The starting design was a 117-residue nanobody modelled against a DUF3127 domain-containing protein.

Target sequence: MDLVLNCKVKKVGQLQTGTSKAGNPWQKRNLLVEEIGSMYAKEVYFYVMGNLCDLQLKEGDTITAHLEIRAREYQGKYYNEVGCFKIDMPQLAQAPAPAPSPAPAQPERRDDLPF

Starting nanobody sequence: QVQLQESGGGLVEAGGSLRLSCLGSGLTYGFFLMGWFRQAPGKEREFVASIYRYGDSTNYADSVKGRFTISRDNAKNTVYLQMSSLKPEDTAVYYCAGDKDIYSSVWGQGTQVTVSS

Predicted structure:
Amino acid sequence: MDLVLNCKVKKVGQLQTGTSKAGNPWQKRNLLVEEIGSMYAKEVYFYVMGNLCDLQLKEGDTITAHLEIRAREYQGKYYNEVGCFKIDMPQLAQAPAPAPSPAPAQPERRDDLPF
Amino acid sequence: QVQLQESGGGLVEAGGSLRLSCLGSGLTYGFFLMGWFRQAPGKEREFVASIYRYGDSTNYADSVKGRFTISRDNAKNTVYLQMSSLKPEDTAVYYCAGDKDIYSSVWGQGTQVTVSS
């Protein structure tokens, strides 16, 4: 299940580091984001791990987050975990910041349609 | 039931190569981290390498950097350790371990690697 969220970064959590019970080193960072394109935009909270923690995200950055939701049991109760395994930053990955107003200011959906 | 099984160990001459495999069953997508550890006779178990569930974020012990490469194939539920430029001090039982979270881990039974000089 791959959930894709176009969102704006609202808060970048502090880097958390540690060693798992097995002894594997880990790093984690929580992100608070706000969805883009919704009349009543919702906030979403998820984490990134590993090298995704090293993306120098800032409040206001626009990203496409690829999320995975899975159940986690703790002390006999179930919780949903929301983890992010991939982040796309088209503005940073593709072009310098002053991306010329692309000639087509079109709905993004049109670019994704198979026509 | 979650299980991990190592394979690929054996006897190899110094300077040689081996590839270890860790096959997971029962719970593949629940592991945040998969790692390799080793224990030589009379020594404590030590970390060797780990890989995050998603992609190319890896960690290595200093003693194996540049010689060992960890990788994964999610379609086969398998994590690999490619060992190269092996030295006699790499002789150990190698264990695979998966972390379901930072508090819960599953261990394999181990595979022997012996490097002759």
């Amino acid at each position: 299940m791959d959930l894709v969220l176009n969102c704006k970064v609202k808060k970048v959590g502090q880097l958390q580091t540690g060693t798992s019970k097995a002894g594997n080193p880990w790093q984690k960072r929580n992100l608070l984001v706000e969805e883009i394109g919704s009349m009543y935009a919702k906030e979403v909270y998820f984490y990134v791990m590993g090298n995704l923690c090293d993306l120098q995200l800032k409040e206001g950055d626009t990203i496409t987050a690829h999320l995975e939701i899975r159940a986690r049991e703790y002390q006999g109760k179930y919780y949903n975990e929301v983890g992010c395994f991939k982040i796309d930053m088209p503005q940073l990955a593709q072009a310098p910041a002053p991306a010329p107003s692309p000639a087509p200011a079109q709905p993004e959906r049109r670019d994704d349609l198979p026509f | 039931q979650v299980q991990l099984q190592e394979s690929g160990g054996g006897l190899v001459e110094a300077g040689g190569s081996l590839r270890l495999s860790c096959l997971g069953s029962g719970l593949t997508y629940g592991f945040f981290l998969m790692g390799w550890f080793r224990q030589a006779p009379g020594k404590e178990r030590e970390f060797v390498a780990s890989i995050y569930r998603y992609g190319d974020s890896t960690n290595y012990a200093d003693s194996v950097k540049g010689r060992f490469t960890i990788s994964r194939d999610n379609a086969k539920n398998t994590v690999y350790l490619q060992m190269s430029s092996l030295k006699p001090e790499d002789t150990a039982v190698y264990y695979c371990a998966g972390d379901k979270d930072i508090y819960s881990s599953v261990w394999g039974q181990g595979t022997q690697v012996t490097v002759s000089s």

Residues are numbered sequentially along each chain, without an antibody numbering scheme. The target's segment from Ser20 to Gln27, a short loop flanked by strands, lay against all three of the binder's CDR loops and its framework residues Phe37, Phe47 and Trp107. CDR2 also reached the target's Met49 to Asn51 and the strand residues Glu68 and Phe85, while the binder's Asp101 formed a salt bridge with target Arg72. Every structure here, and every verdict on whether binding rose, fell or held, came from computation rather than measurement.

## Candidate 1: Y103D

Consider Y103D, which was predicted to leave binding about the same. Tyr103, in the binder's CDR3, only grazed target Lys21, and aspartate did likewise. A negative charge might suit a neighboring lysine, but no salt bridge formed, and the starting design remained the working design.

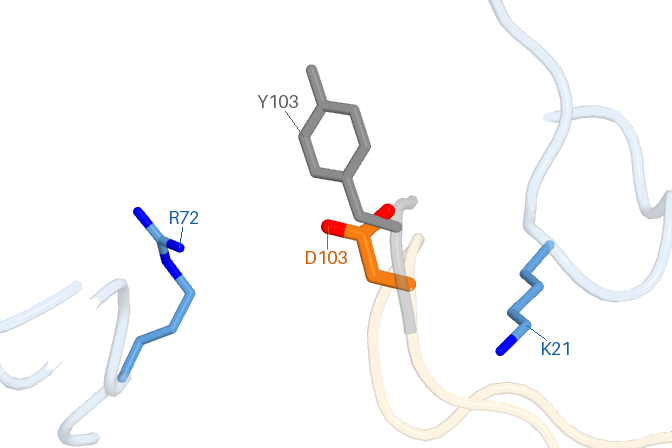
Y103D near target Lys21 and Arg72, with the old side chain gray, the new one orange and target residues blue. The close-ups each come from a single predicted structure, whose polar contacts are dashed; only those that persist from model to model count as bonds in the text.

## Candidate 2: I102W and S105T

Bearing I102W and S105T in CDR3, the binder was predicted to bind far less strongly, and no reliable pose emerged. Ile102 had packed against target Trp26 and made a backbone hydrogen bond with Lys21, while Ser105 had hydrogen-bonded to the backbone of target Ala22. Both replacements added bulk and may have crowded the target's loop, though their effects could not be separated.

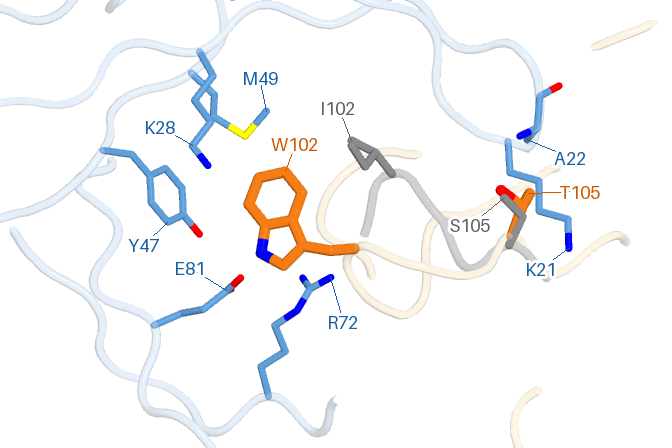
I102W and S105T laid onto the earlier pose, near target Lys21, Ala22 and Met49.

## Candidate 3: Y52A

Following Y52A, predicted binding was far weaker, with no dependable placement on the target. In CDR2, Tyr52 had rested against the target's Trp26, Met49 and Gly50 and hydrogen-bonded to the backbone of Gln27. Alanine has neither a ring nor a hydroxyl, so the substitution probably removed a central anchor.

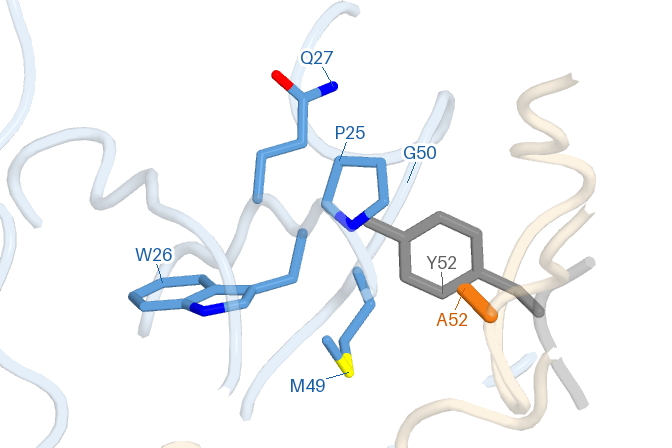
Y52A beside target Trp26, Gln27, Met49 and Gly50.

## Candidate 4: S105K

For S105K, the prediction in brief was much worse, and the pose became uncertain. The small hydroxyl side chain of the binder's Ser105 had fitted directly against target Ala22. A long, charged lysine probably could not reproduce that close approach to the backbone.

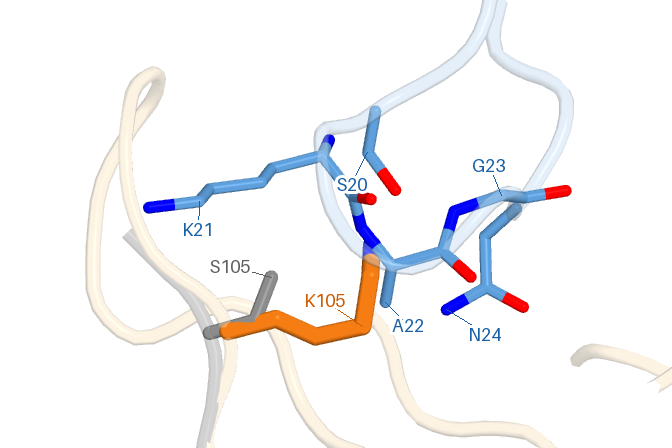
S105K laid onto the earlier pose, beside target Ser20 to Asn24.

## Candidate 5: G35E and I102P

The pairing of G35E and I102P was flagged as a large drop in predicted affinity, without a credible pose. Gly35 in CDR1 had lightly brushed target Asn24, and glutamate may have forced bulk and charge into a tight space. Proline also constrained CDR3 where Ile102 had met target Lys21 and Trp26, so this candidate alone could not assign the blame.

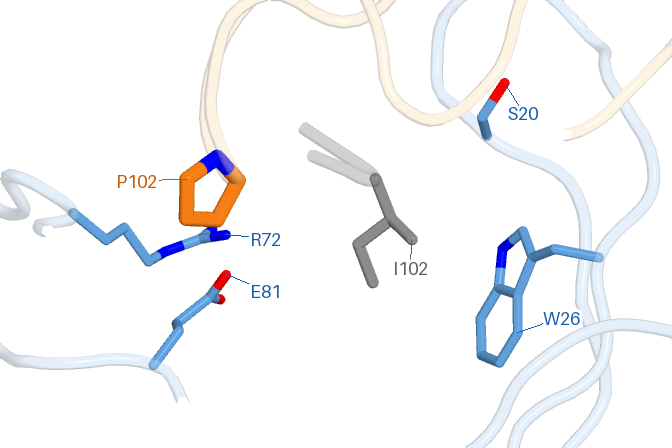
I102P laid onto the earlier pose, near target Ser20, Trp26 and Arg72.

## Candidate 6: Y29D

Checked in silico, Y29D looked like a wash. The binder's CDR1 residue 29 made only glancing contact with target Arg70 as either tyrosine or aspartate, so the ring seemed to contribute little. The working design was still the starting sequence.

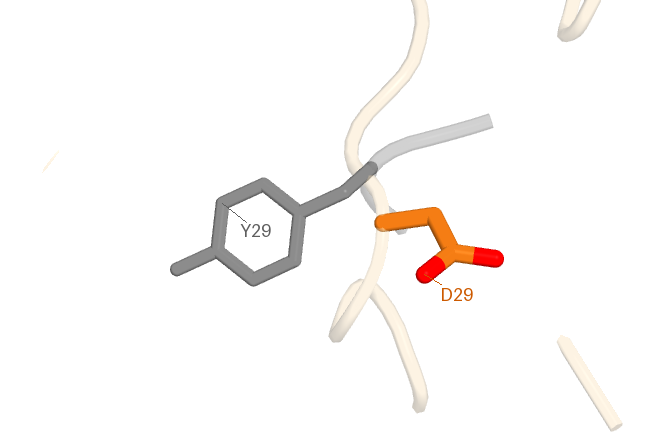
Y29D, with no target residue close enough to be drawn.

## Candidate 7: L33Q, Y54L and I102P

Consider L33Q, Y54L and I102P, which together improved predicted binding and gave a new working design. In CDR1, Gln33 kept leucine's packing against target Asn24 and used its amide to hydrogen-bond to that residue's backbone. In CDR2, Leu54 gave up tyrosine's hydrogen bond to target Glu68 but still packed against it and Phe85, adding Tyr47 and Gly83. In CDR3, Pro102 retained the contacts with target Lys21 and Trp26 and also reached Phe115.

Elsewhere, the binder's Phe32 settled against target Trp26, and its Arg53 against Arg70. No single substitution could claim the gain, but proline's acceptance here cast suspicion on G35E in candidate 5.

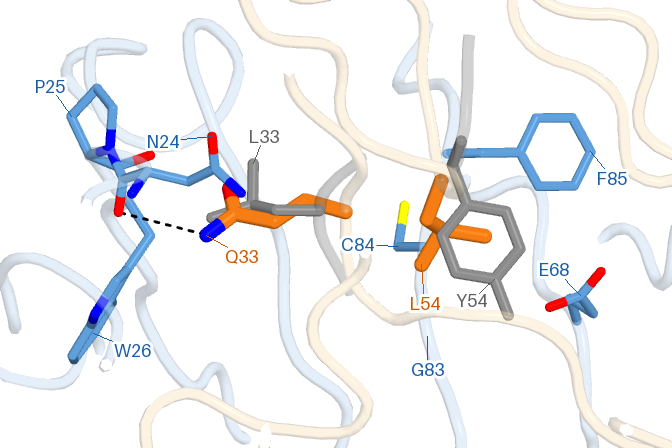
Y54L and L33Q near target Asn24, Glu68, Gly83 and Phe85, with the old binder laid onto the new pose.

## Candidate 8: S57Y

With S57Y, the binder was expected to bind less strongly. Ser57 in CDR2 had touched target Gly50 and hydrogen-bonded to the backbone of Asn51. Tyrosine packed against Gly50 and Gln27 but lost that bond. Hydrogen bonds from the binder's Tyr29 to target Arg70 and from Gln33 to target Asn24 also disappeared, suggesting that the large ring had shifted the binder.

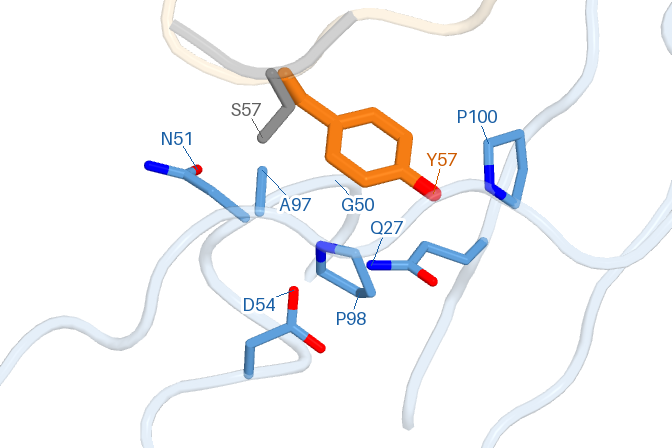
S57Y near target Gln27, Gly50 and Asn51, with the old binder laid onto the new pose.

## Candidate 9: G30Y and S50L

After G30Y and S50L, modelled binding was much weaker. CDR1 residue 30 still only skimmed target Arg70, and Leu50 in CDR2 packed against target Asn24 as serine had. However, the binder's Gln33 lost its hold on Asn24, and Tyr52 lost its hydrogen bond to target Gln27. Leucine may have crowded these neighbors, although a contribution from G30Y could not be excluded.

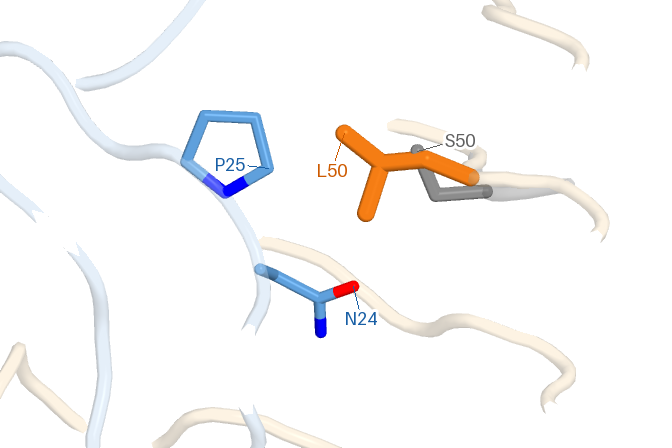
S50L beside target Asn24 and Pro25, with the old binder laid onto the new pose.

## Candidate 10: G55F, D99S and P102I

Taken together, G55F, D99S and P102I were predicted to be far worse and yielded no trustworthy pose. Asp99 in CDR3 had hydrogen-bonded to target Ser20 and Asn24, a double role that the shorter serine might not fill. Phenylalanine added a ring to CDR2 where Gly55 had just met target Phe85. Isoleucine had been tolerated at position 102 in the starting design, making the other two likelier culprits.

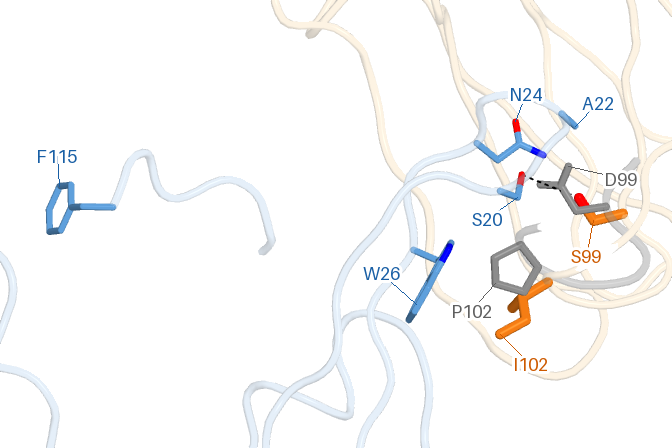
P102I and D99S near target Ser20, Asn24, Trp26 and Phe115.

## Candidate 11: Y29I, R53M and S105D

The combination of Y29I, R53M and S105D registered a steep fall in computed affinity and could not be placed reliably. In the working design, Arg53 of CDR2 formed a salt bridge with target Glu68, despite lying near the like-charged Arg70, and neutral methionine could not replace that pairing. Aspartate put a charge where Ser105 had met target Ala22. Tyr29 had bonded to target Arg70 through its backbone, so its side chain was perhaps the least important.

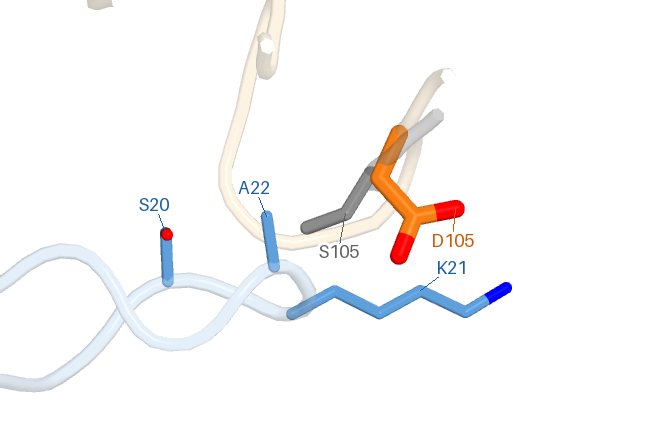
S105D beside target Ser20, Lys21 and Ala22.

## Candidate 12: Y52D

In silico, Y52D looked like a major downgrade, leaving no convincing pose. Aspartate can accept hydrogen bonds, but it is short, charged and poorly suited to the target's Trp26 and Met49. As with alanine, the likely cost was losing the broad packing surface of the binder's Tyr52.

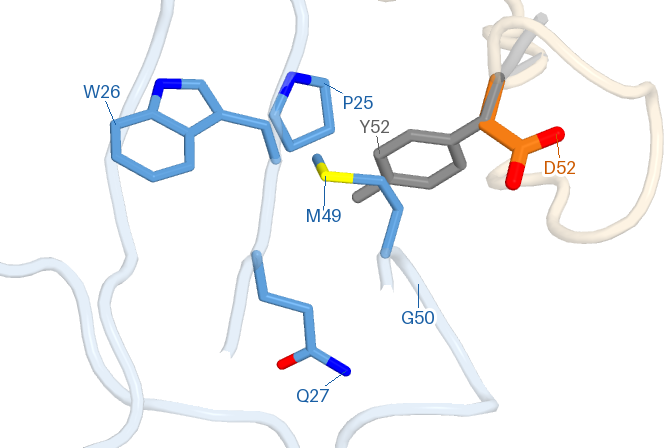
Y52D laid onto the earlier pose, beside target Trp26, Gln27 and Met49.

## Candidate 13: Y103D

Consider Y103D again, which this time improved predicted binding and was carried forward. Both residues still made only marginal contact with target Lys21, so the contacts did not explain the gain. A substitution that had been neutral in the starting design could evidently fare differently in a new background.

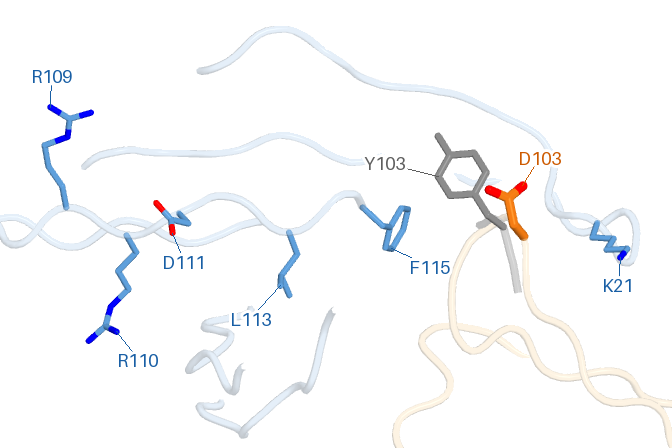
Y103D near target Lys21, Arg109, Arg110 and Phe115.

## Candidate 14: Y29D and D56G

Carrying Y29D and D56G, the binder was predicted to bind more strongly and became the working design. Asp29 made a backbone hydrogen bond to target Arg70, which Tyr29 had only grazed in the preceding model, though tyrosine had made that bond earlier. CDR2 residue 56 had no persistent target contact in either form, but nearby Leu54 gained packing against target Cys84. Glycine may have let the loop adjust, yet neither substitution was tested alone in this background.

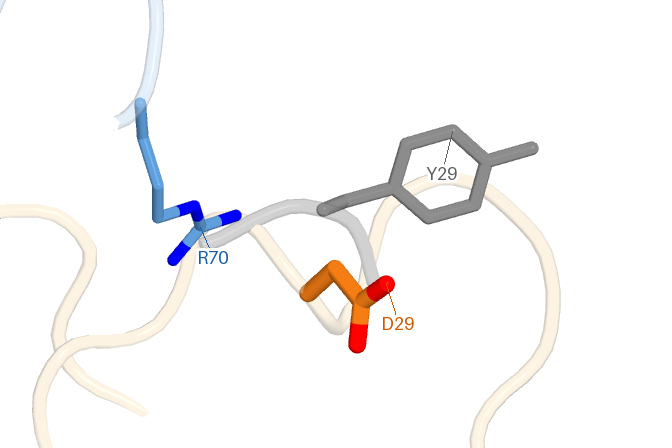
Y29D beside target Arg70.

## Candidate 15: S57G

Following S57G, predicted binding was stronger, and the substitution was kept. Glycine surrendered the packing and hydrogen bond of Ser57 with target Asn51, and Leu54 lost its contact with target Cys84. In exchange, the binder's Gly56 formed a backbone-to-backbone hydrogen bond with Asn51. Removing the side chain probably let CDR2 settle against this helical residue, consistent with the poorer showing of bulky tyrosine.

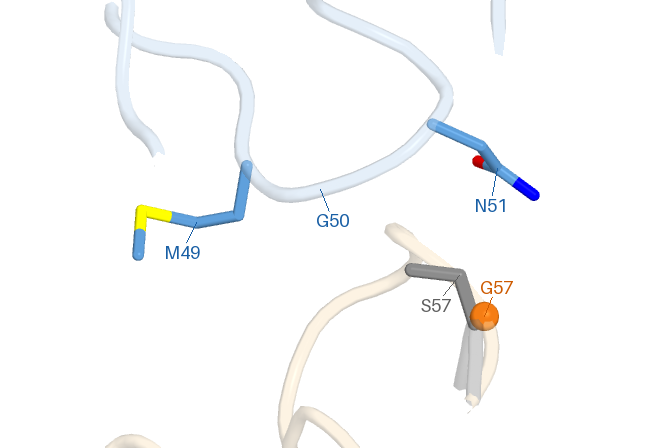
S57G beside target Met49, Gly50 and Asn51.

## Candidate 16: L54V, G55T and G56N

For L54V, G55T and G56N, the computed verdict was much worse, with the pose unresolved. Valine shortened the side chain that had spanned the target's Tyr47, Glu68, Gly83 and Phe85. Replacing both glycines may also have prevented the CDR2 conformation that brought Gly56 to target Asn51. The individual costs remained unknown.

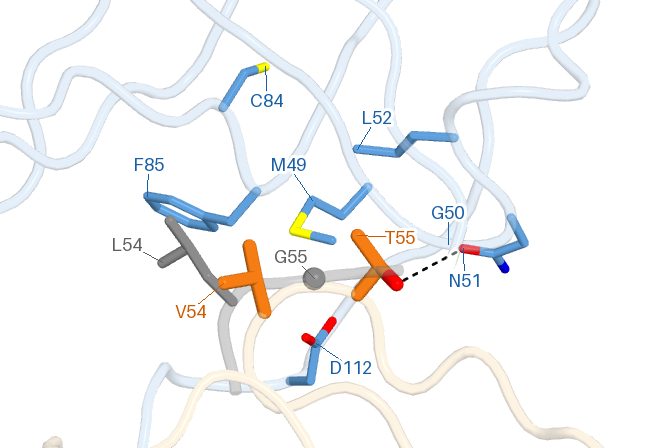
L54V and G55T near target Asn51, Cys84 and Phe85.

## Candidate 17: G35Y, L54V and S105N

Together, G35Y, L54V and S105N sent predicted affinity sharply down, and no secure pose was found. Besides shortening Leu54, they enlarged the binder's Gly35 and Ser105, which had sat next to target Asn24 and Ala22. Crowding was plausible, since every enlargement at those two positions had accompanied a large loss, but none of these three substitutions was isolated.

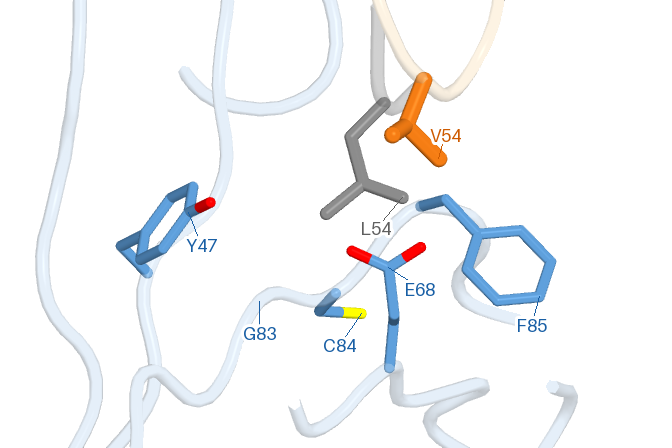
L54V laid onto the earlier pose, near target Tyr47, Glu68, Gly83 and Phe85.

## Candidate 18: L54F

When modelled, L54F looked like a downgrade. Phenylalanine packed against target Glu68 and Phe85 but lost leucine's contacts with Tyr47 and Gly83, much like the original tyrosine. A flat ring apparently fitted this strand surface less well than leucine's branched tip.

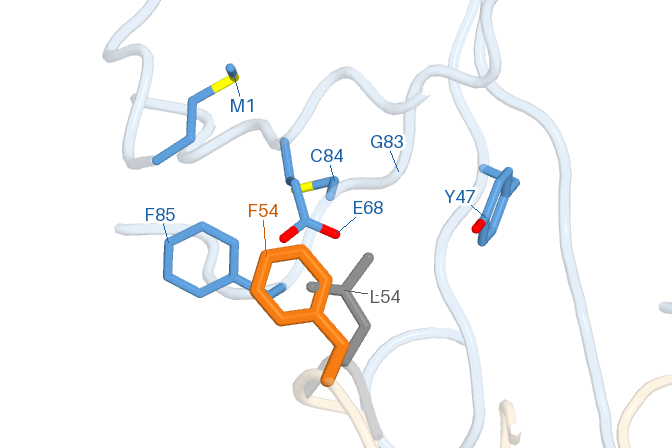
L54F near target Tyr47, Glu68, Gly83 and Phe85.

## Candidate 19: D29S, G55L and P102M

Consider D29S, G55L and P102M, which greatly worsened predicted binding and left the pose in doubt. Serine could in principle have kept the backbone bond from Asp29 to target Arg70. Leucine, however, added bulk at Gly55 beside target Phe85, and flexible methionine replaced the rigid Pro102 against target Trp26 and Phe115. Either might have unsettled its loop.

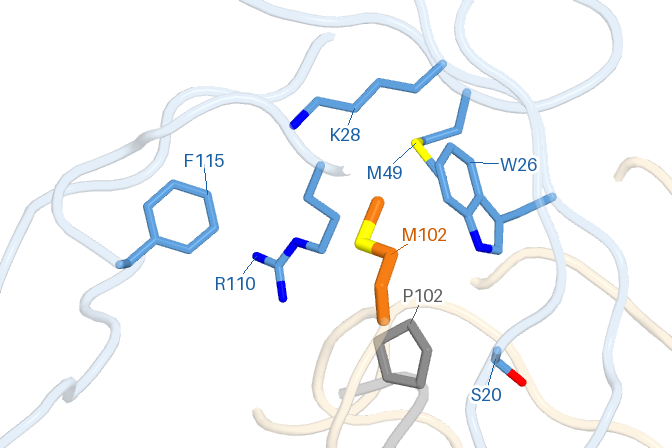
P102M near target Ser20, Trp26, Met49 and Phe115.

## The final design and what the target favored

Candidate 15 was the best design overall, carrying Y29D, L33Q, Y54L, D56G, S57G, I102P and Y103D. It was predicted to bind far better than the starting design, with a confidently modelled interface.

Final sequence: QVQLQESGGGLVEAGGSLRLSCLGSGLTDGFFQMGWFRQAPGKEREFVASIYRLGGGTNYADSVKGRFTISRDNAKNTVYLQMSSLKPEDTAVYYCAGDKDPDSSVWGQGTQVTVSS

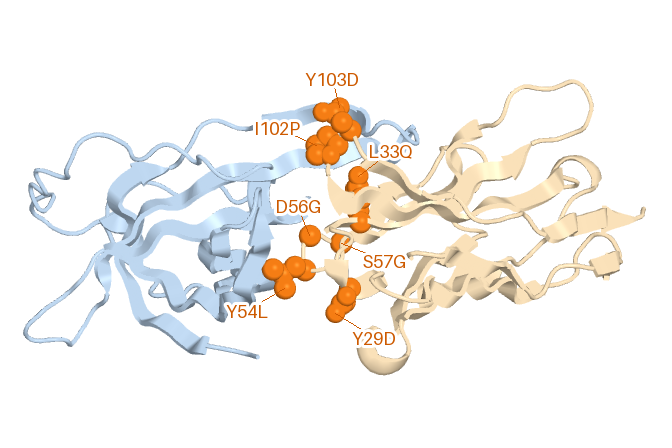
The whole final complex, with the target pale blue, the binder pale orange and side chains that differ from the start as orange spheres.

The predictions favored a close fit around the target's Ser20 to Gln27 segment. On the binder, this meant polar Gln33 and Asp99 for hydrogen bonds, small residues at 35, 50 and 105, compact Pro102 against target Trp26 and Phe115, and the framework aromatics Phe37, Phe47 and Trp107 for packing. In CDR2, they favored the ring of Tyr52 against target Trp26 and Met49, positive Arg53 opposite Glu68, aliphatic Leu54 between Tyr47 and Phe85, and glycines at 55 to 57 near Asn51. Aspartates suited the peripheral positions 29 and 103, though only in the later backgrounds.

The clearest things to avoid, from single substitutions, were a small residue at 52, lysine at 105 and rings at 54 or 57. Enlarging the binder's residues 35, 50 or 55, or replacing Arg53 or Asp99, also accompanied large predicted losses, but only in combination with other changes.